User: What surface of the bacterial flagellar hook-basal body protein FliE does this minibinder cover?

Target: MQVNSILTSDFEKAFQTKESTQNNPVEDFKKFVYAVDQQIKKSLELKKEFIEGKDVPLYEISVQAQKAKISLELLVKIRDQAVAAYKEIVNMQI

Starting binder: SRRRRRRRLLRALREAFRRFQEASPKLEAAAEAAEEGGVEEFEEALDTFREMLVDFLDAMEEFVNA

Folding the sequences together gives this model.
């Protein structure tokens, strides 16, 4: 429960910054996609370090695994939103 | 002409959507496999998915602005 709250806070901060300063929703959406991608890759890098035998604190492994899970769930929701937007665009006249 | 450009952009948008839709199930499969040790495969699938999604978003923006 608490780990999810920490991860959500990081992403919420990024969203708030974009919403307050940007009027281009596609660019904001792309920035969010890159942020989610970056978080997942950070989590994968930590996993690689652990597998390579580096001294990674057990707490950090658990936090990063949960962040990766939540980030992947967000990426799935991004996909759904993009598909919905596509259907609206294609269903509009020309 | 503007009509020809819009048609070309619509075809490009549909192609970008198709590629994006193909990348989605591959990422899901790679994510499930990664729990058993497929980190490199998952990272490659994630890179492909991100690239296709960004291309898809760009194509939508170009079509809407045409």
């Amino acid at each position: 429960m608490q780990v999810n709250s920490i991860l959500t806070s990081d992403f919420e901060k990024a969203f708030q910054t974009k919403e307050s300063t940007q009027n281009n929703p596609v660019e904001d959406f792309k920035k969010f996609v890159y942020a989610v991608d970056q978080q997942i890759k950070k989590s994968l890098e930590l996993k690689k370090e652990f597998i390579e035998g580096k001294d990674v604190p057990l707490y950090e492994i658990s936090v990063q695994a949960q962040k990766a899970k939540i980030s992947l769930e967000l990426l799935v929701k991004i996909r759904d939103q993009a598909v919905a937007a596509y259907k609206e665009i294609v269903n509009m006249q020309i | 002409s503007r009509r020809r450009r819009r048609r070309r952009l619509l075809r490009a948008l549909r192609e970008a959507f198709r590629r994006f839709q193909e990348a989605s199930p591959k990422l899901e499969a790679a994510a499930e496999a990664a729990e058993e040790g497929g980190v490199e495969e998952f990272e490659e699938a994630l890179d492909t998915f991100r690239e296709m999604l960004v291309d898809f978003l760009d194509a939508m923006e170009e079509f809407v602005n045409a």

Expert: It covers a mostly helical face, formed chiefly by FliE's Val26 to Lys48 and Leu75 to Ile89, where nonpolar side chains mix with charged ones. The binder has 66 residues, and its second helix supplies more of the interface than its first. Every structure and outcome here is computed, and none comes from a binding measurement.

User: What does Leu13Phe+Asp47Ser do to the binder?

Expert: It is predicted to be tolerated, without gain, so the start remains the working design. Phe13 keeps touching FliE's Tyr86 and also reaches its Ile89. Ser47 trades a salt bridge to FliE's Lys41 for a hydrogen bond and removes a like charge near the target's Asp37, effects that may cancel.

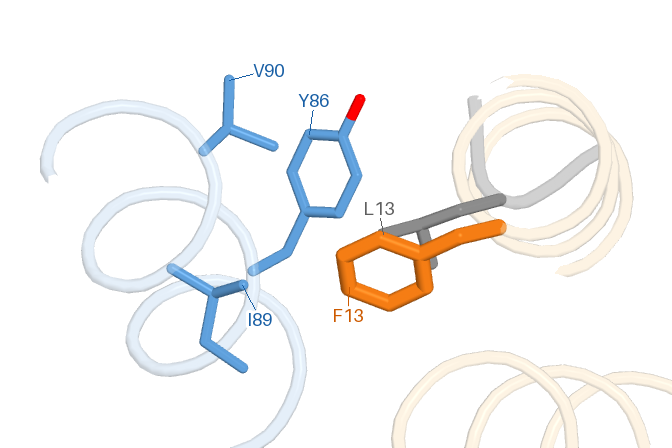
Leu13Phe beside FliE's Tyr86, Ile89 and Val90, with the old side chain gray, the new orange and target residues blue. These views use one predicted model apiece and draw its polar contacts as dashes; only those that persist from model to model count as bonds in the text.

User: And Arg6Ile+Leu53Val?

Expert: This candidate comes out far behind in the prediction. Position 6 has no stable target contact either way, while Val53, in helix 2, still meets FliE's Val33. Shorter, beta-branched valine may fill the space or support the helix less well, but the contacts don't explain the drop.

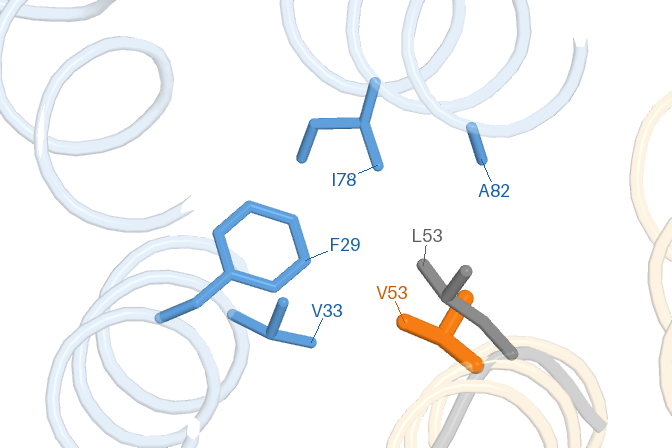
Leu53Val among FliE's Phe29, Val33, Ile78 and Ala82.

User: What about Arg6Met+Leu53Asn?

Expert: It is predicted to be severely damaging, and the binder can no longer be placed reliably. Leu53 lies against FliE's Val33, in nonpolar surroundings that probably suit an amide poorly.

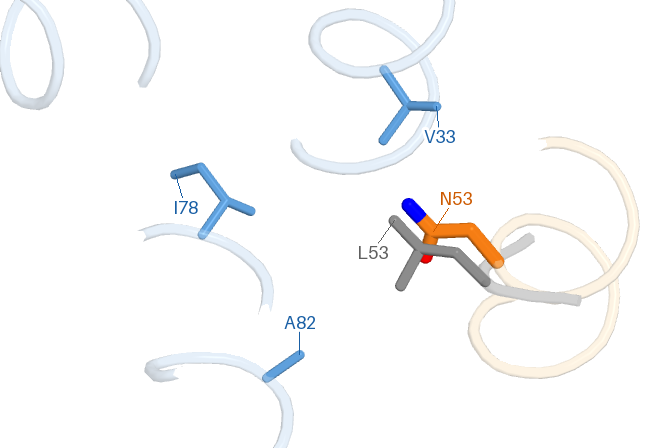
Leu53Asn with FliE's Val33, Ile78 and Ala82.

User: How does Arg6Leu+Phe42Leu fare?

Expert: It comes out level in the prediction and is not kept. Leu42 retains FliE's Leu44 but loses its Ile40. Position 6 stays off the interface, and its tolerance here points toward position 53 in the earlier setbacks.

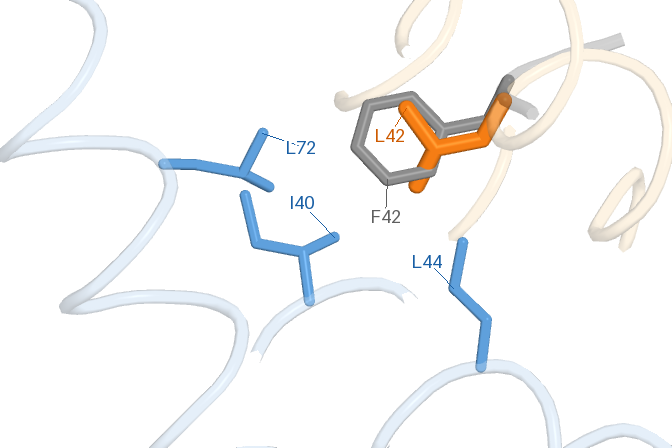
Phe42Leu near FliE's Ile40, Leu44 and Leu72.

User: What happens with Phe17Ile+Asp58Tyr?

Expert: The prediction puts it far behind. Ile17 still touches FliE's Val83 and Tyr86, but Tyr58 forfeits the salt bridge to the target's Lys30. The pose shifts, and binder Glu28 loses its bridge to FliE's Arg79. Either replacement could be responsible.

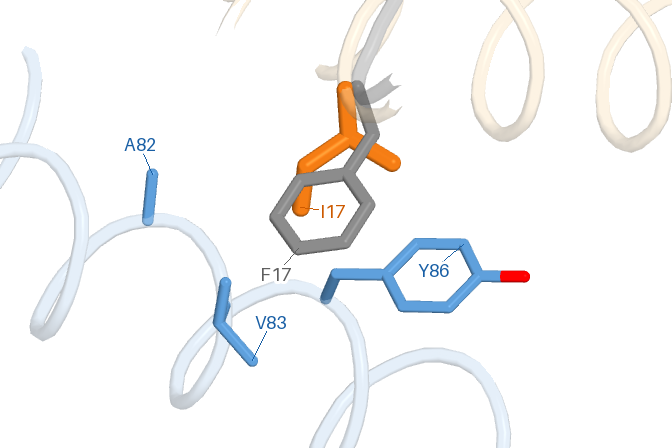
Phe17Ile by FliE's Ala82, Val83 and Tyr86, with the old binder overlaid on the new pose.

User: And Glu43Asp+Leu46Met?

Expert: This pair is predicted to be strongly damaging. The shorter Asp43 loses the salt bridge to FliE's Lys48, and Met46 leaves the target's Ile40 and Lys41 for its Asp37 and Leu75. Binder Arg50 stops resting on FliE's Tyr34 and Asp37, perhaps displaced by methionine.

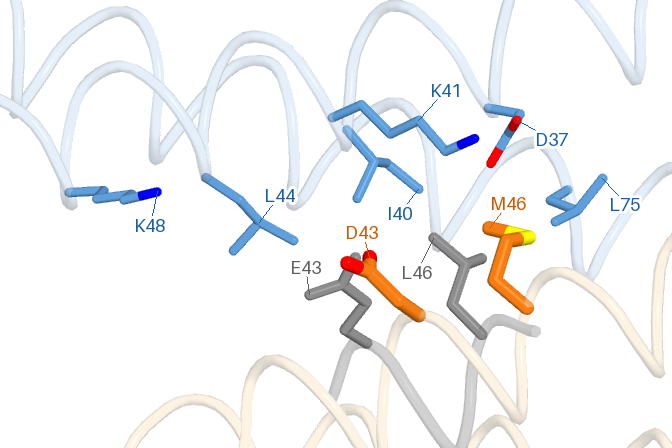
Glu43Asp+Leu46Met amid FliE's Asp37, Ile40, Lys41, Leu44, Lys48 and Leu75.

User: What about Phe17Tyr+Gln21Met?

Expert: It is predicted to be advantageous and becomes the working design. In helix 1, Tyr17 preserves aromatic contact with FliE's Val83 and Tyr86, while Met21, like glutamine, only grazes that valine. Binder Leu57 and Met60 gain contact with FliE's Phe15, which may help, though neither replacement can be credited alone.

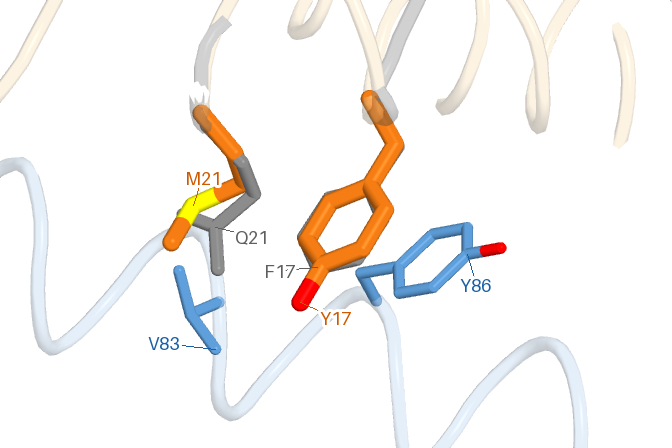
Phe17Tyr+Gln21Met beside FliE's Val83 and Tyr86.

User: How does Arg14Asn+Phe20Asn compare with that?

Expert: It draws level in the prediction and is set aside. Asn14 hydrogen-bonds to FliE's Tyr86, which arginine only brushes. This may offset losses at the target's Arg79, where Asn20 makes little contact and binder Glu28 loses its salt bridge.

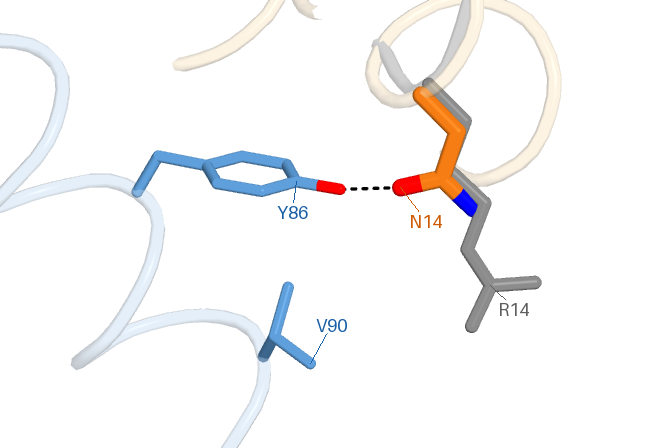
Arg14Asn near FliE's Tyr86 and Val90.

User: And Phe20Leu+Val39Leu?

Expert: This candidate comes out ahead in the prediction, so both replacements join the working design. Leu20 stays against FliE's Arg79, which binder Met21 and Leu53 now also meet. Position 39, in helix 2, moves from the target's Leu44 and Lys47 to its Lys47 and Lys48. Leucine may suit the hydrocarbon stems of these charged residues.

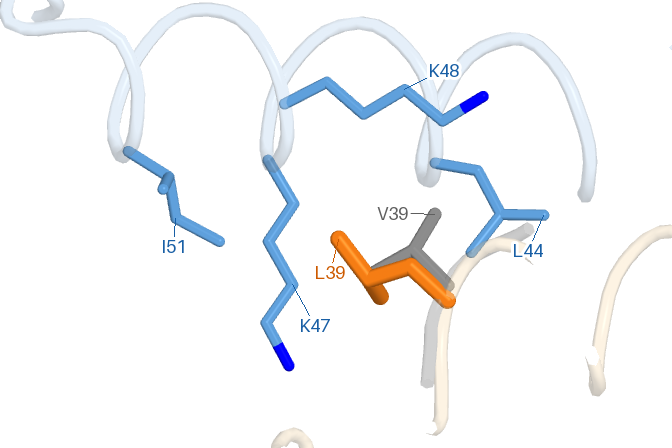
Val39Leu with FliE's Leu44, Lys47, Lys48 and Ile51.

User: What does Glu35Leu+Asp47Tyr do?

Expert: It is predicted to be damaging. Loop position 35 loses a faint contact with FliE's Lys47. Tyr47 gives up the salt bridge to the target's Lys41, and binder Leu46 loses that lysine too. Unlike serine earlier, tyrosine makes no substitute hydrogen bond, which may matter.

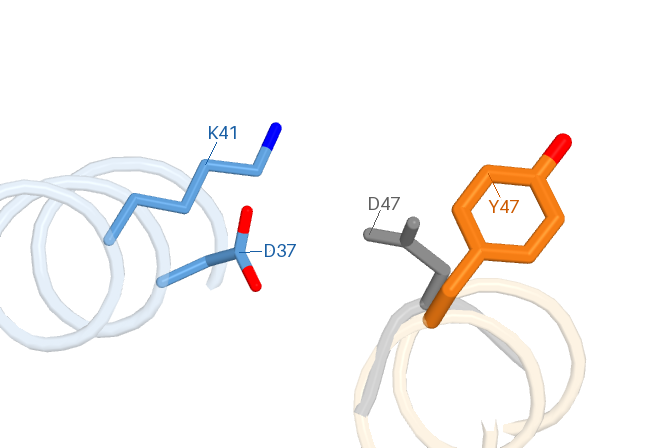
Asp47Tyr beside FliE's Asp37 and Lys41.

User: What about Leu20Phe+Arg50Ala?

Expert: It falls far behind in the prediction. The restored Phe20 still meets FliE's Arg79, but binder Met21 and Leu53 no longer do. Alanine seems too small to replace Arg50 against the target's Tyr34 and Asp37. Both changes may contribute.

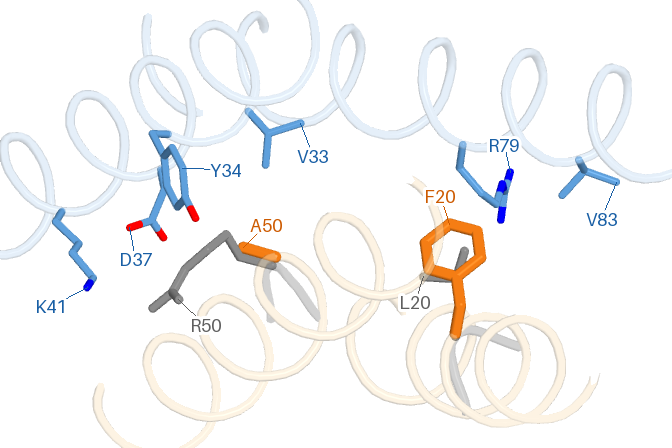
Leu20Phe+Arg50Ala with FliE's Val33, Tyr34, Asp37 and Arg79.

User: And Tyr17Ile+Ser24Leu?

Expert: The pair is predicted to be very damaging. Ile17 retains FliE's Val83 and Tyr86, and Leu24 gains contact with its Val76 and Arg79, so the contacts offer little explanation. Ile17 appears in another large setback, suggesting a preference for an aromatic ring, although it is not changed alone.

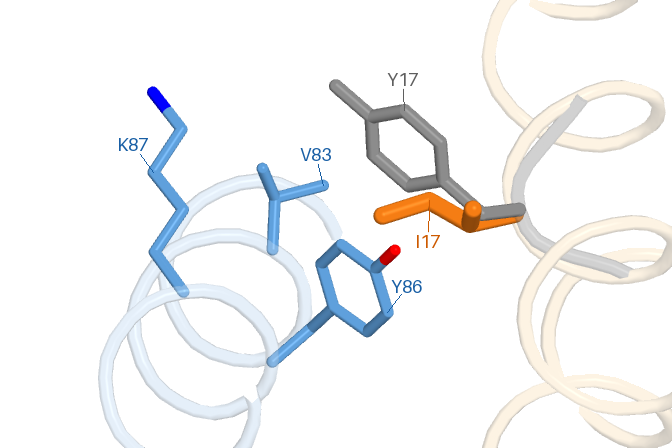
Tyr17Ile near FliE's Val83, Tyr86 and Lys87.

User: How does Glu35Asp+Met60Val fare?

Expert: It comes out behind in the prediction. Asp35 gains a salt bridge to FliE's Lys47. However, Met60 spans the target's Phe15, Ala82, Ala85, Tyr86 and Ile89, while valine merely skims that isoleucine. Uncovering this patch probably outweighs the new bridge.

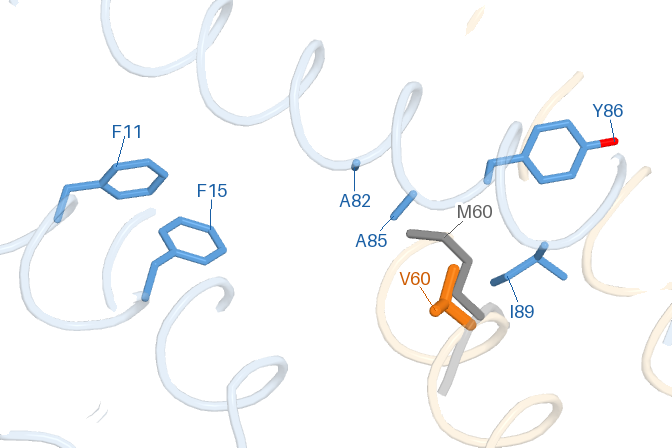
Met60Val among FliE's Phe15, Ala82, Ala85, Tyr86 and Ile89.

User: What happens with Leu57Ile+Glu61Ala?

Expert: It is predicted to be tolerated, leaving the working design unchanged. Ile57 keeps FliE's Lys30 but loses its Phe11. Ala61 still touches the target's Val26, so glutamate's charge seems dispensable there.

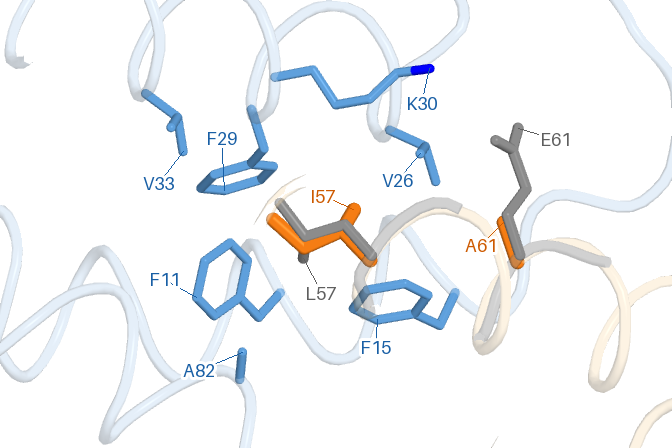
Leu57Ile+Glu61Ala near FliE's Phe11, Val26 and Lys30.

User: And Glu43Ser+Glu61Asp?

Expert: The prediction is essentially unchanged, and neither is adopted. Ser43 loses the salt bridge to FliE's Lys48, while Asp61 remains against its Val26. That bridge looks optional, casting suspicion on Leu46Met in the earlier pair.

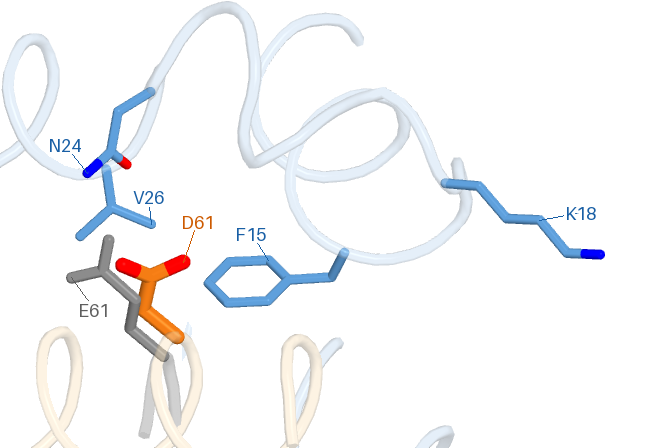
Glu61Asp with FliE's Phe15, Lys18, Asn24 and Val26.

User: What about Leu13Tyr+Leu53Lys?

Expert: It is predicted to be severely damaging, with no trustworthy placement of the binder. Leu13 touches FliE's Tyr86, and Leu53 its Val33 and Arg79. Since position 13 accepts phenylalanine, the likelier cause is a positive charge at 53, between nonpolar surface and an arginine.

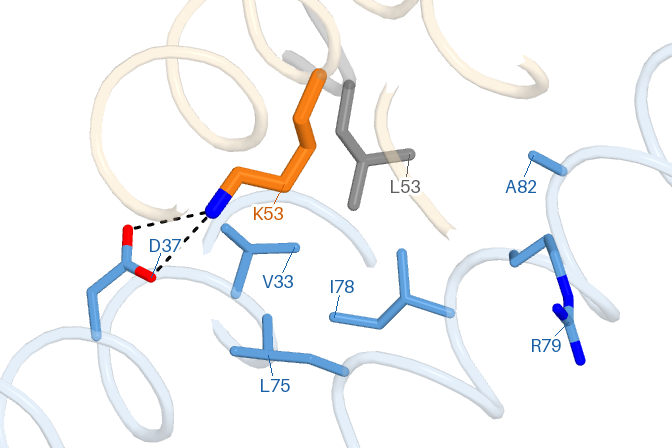
Leu53Lys amid FliE's Val33, Leu75, Ile78 and Arg79.

User: What does Leu27Val+Arg50Thr do?

Expert: It comes out even in the prediction and is not carried forward. Val27 loses touch with FliE's Leu72. Thr50 maintains contact with the target's Tyr34 and Asp37, hydrogen-bonds to that aspartate and removes a like charge near FliE's Lys41. Covering this spot may matter more than a positive charge.

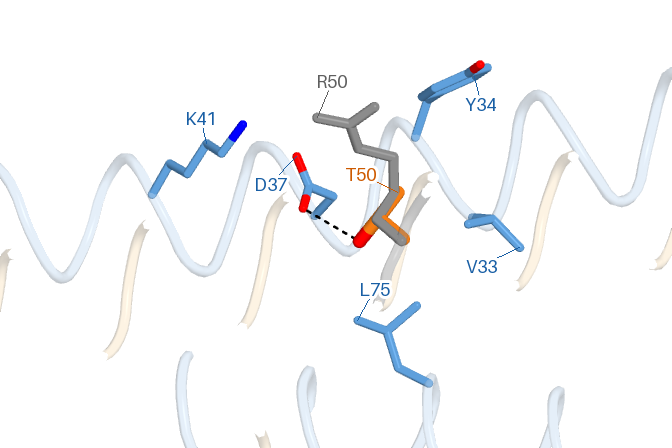
Arg50Thr beside FliE's Tyr34, Asp37 and Lys41.

User: And Met21Arg+Met60Phe?

Expert: The prediction places it behind. Arg21 loses methionine's contact with FliE's Arg79, possibly through repulsion. Phe60 keeps the target's Ala85, Tyr86 and Ile89 but loses its Phe15 and Ala82, so a rigid ring may fit less well than a flexible chain.

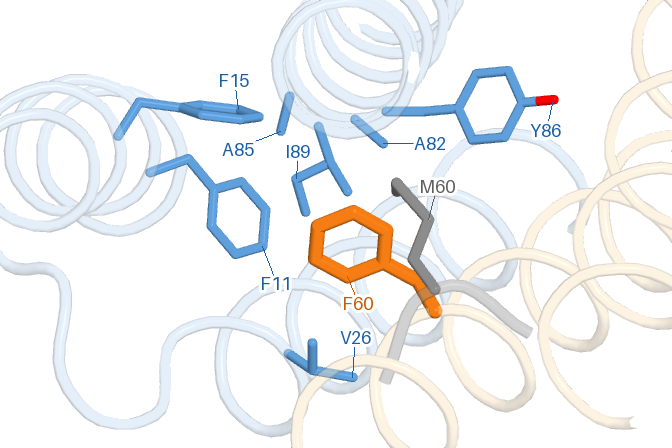
Met60Phe among FliE's Phe15, Ala82, Ala85, Tyr86 and Ile89.

User: Which design is best overall?

Expert: The one carrying Phe17Tyr+Phe20Leu+Gln21Met+Val39Leu, which comes out far ahead of the start in the prediction and has a confidently modelled interface.

Final binder: SRRRRRRRLLRALREAYRRLMEASPKLEAAAEAAEEGGLEEFEEALDTFREMLVDFLDAMEEFVNA

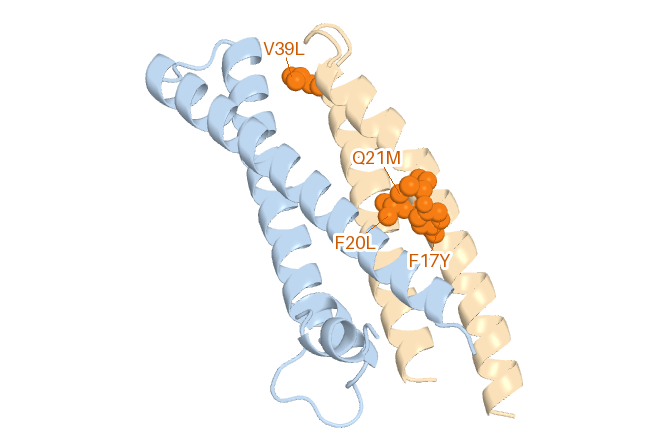
The whole final complex, with FliE pale blue, the binder pale orange and side chains that differ from the start as orange spheres.

User: What does this target want from a binder?

Expert: The predictions favor a largely nonpolar stripe along helix 2, supported by helix 1, though paired replacements make each position's preference an inference. In helix 2 they favor leucine at 53 against FliE's Val33 and Arg79, flexible methionine at 60 between its Phe15 and Tyr86, and leucine at 46 by its Ile40. In helix 1 they favor an aromatic ring at 17 over the target's Val83 and Tyr86. Binder Leu20, Met21 and Leu39 appear to suit FliE's long basic side chains.

Polar positions seem more adaptable: aspartate or serine at 47 can engage FliE's Lys41, and arginine or threonine at 50 can cover its Tyr34 and Asp37. The predictions argue against smaller, polar or charged residues at binder position 53, isoleucine at 17, methionine at 46, alanine at 50, valine or phenylalanine at 60, and tyrosine in place of the salt-bridging aspartates at 47 and 58.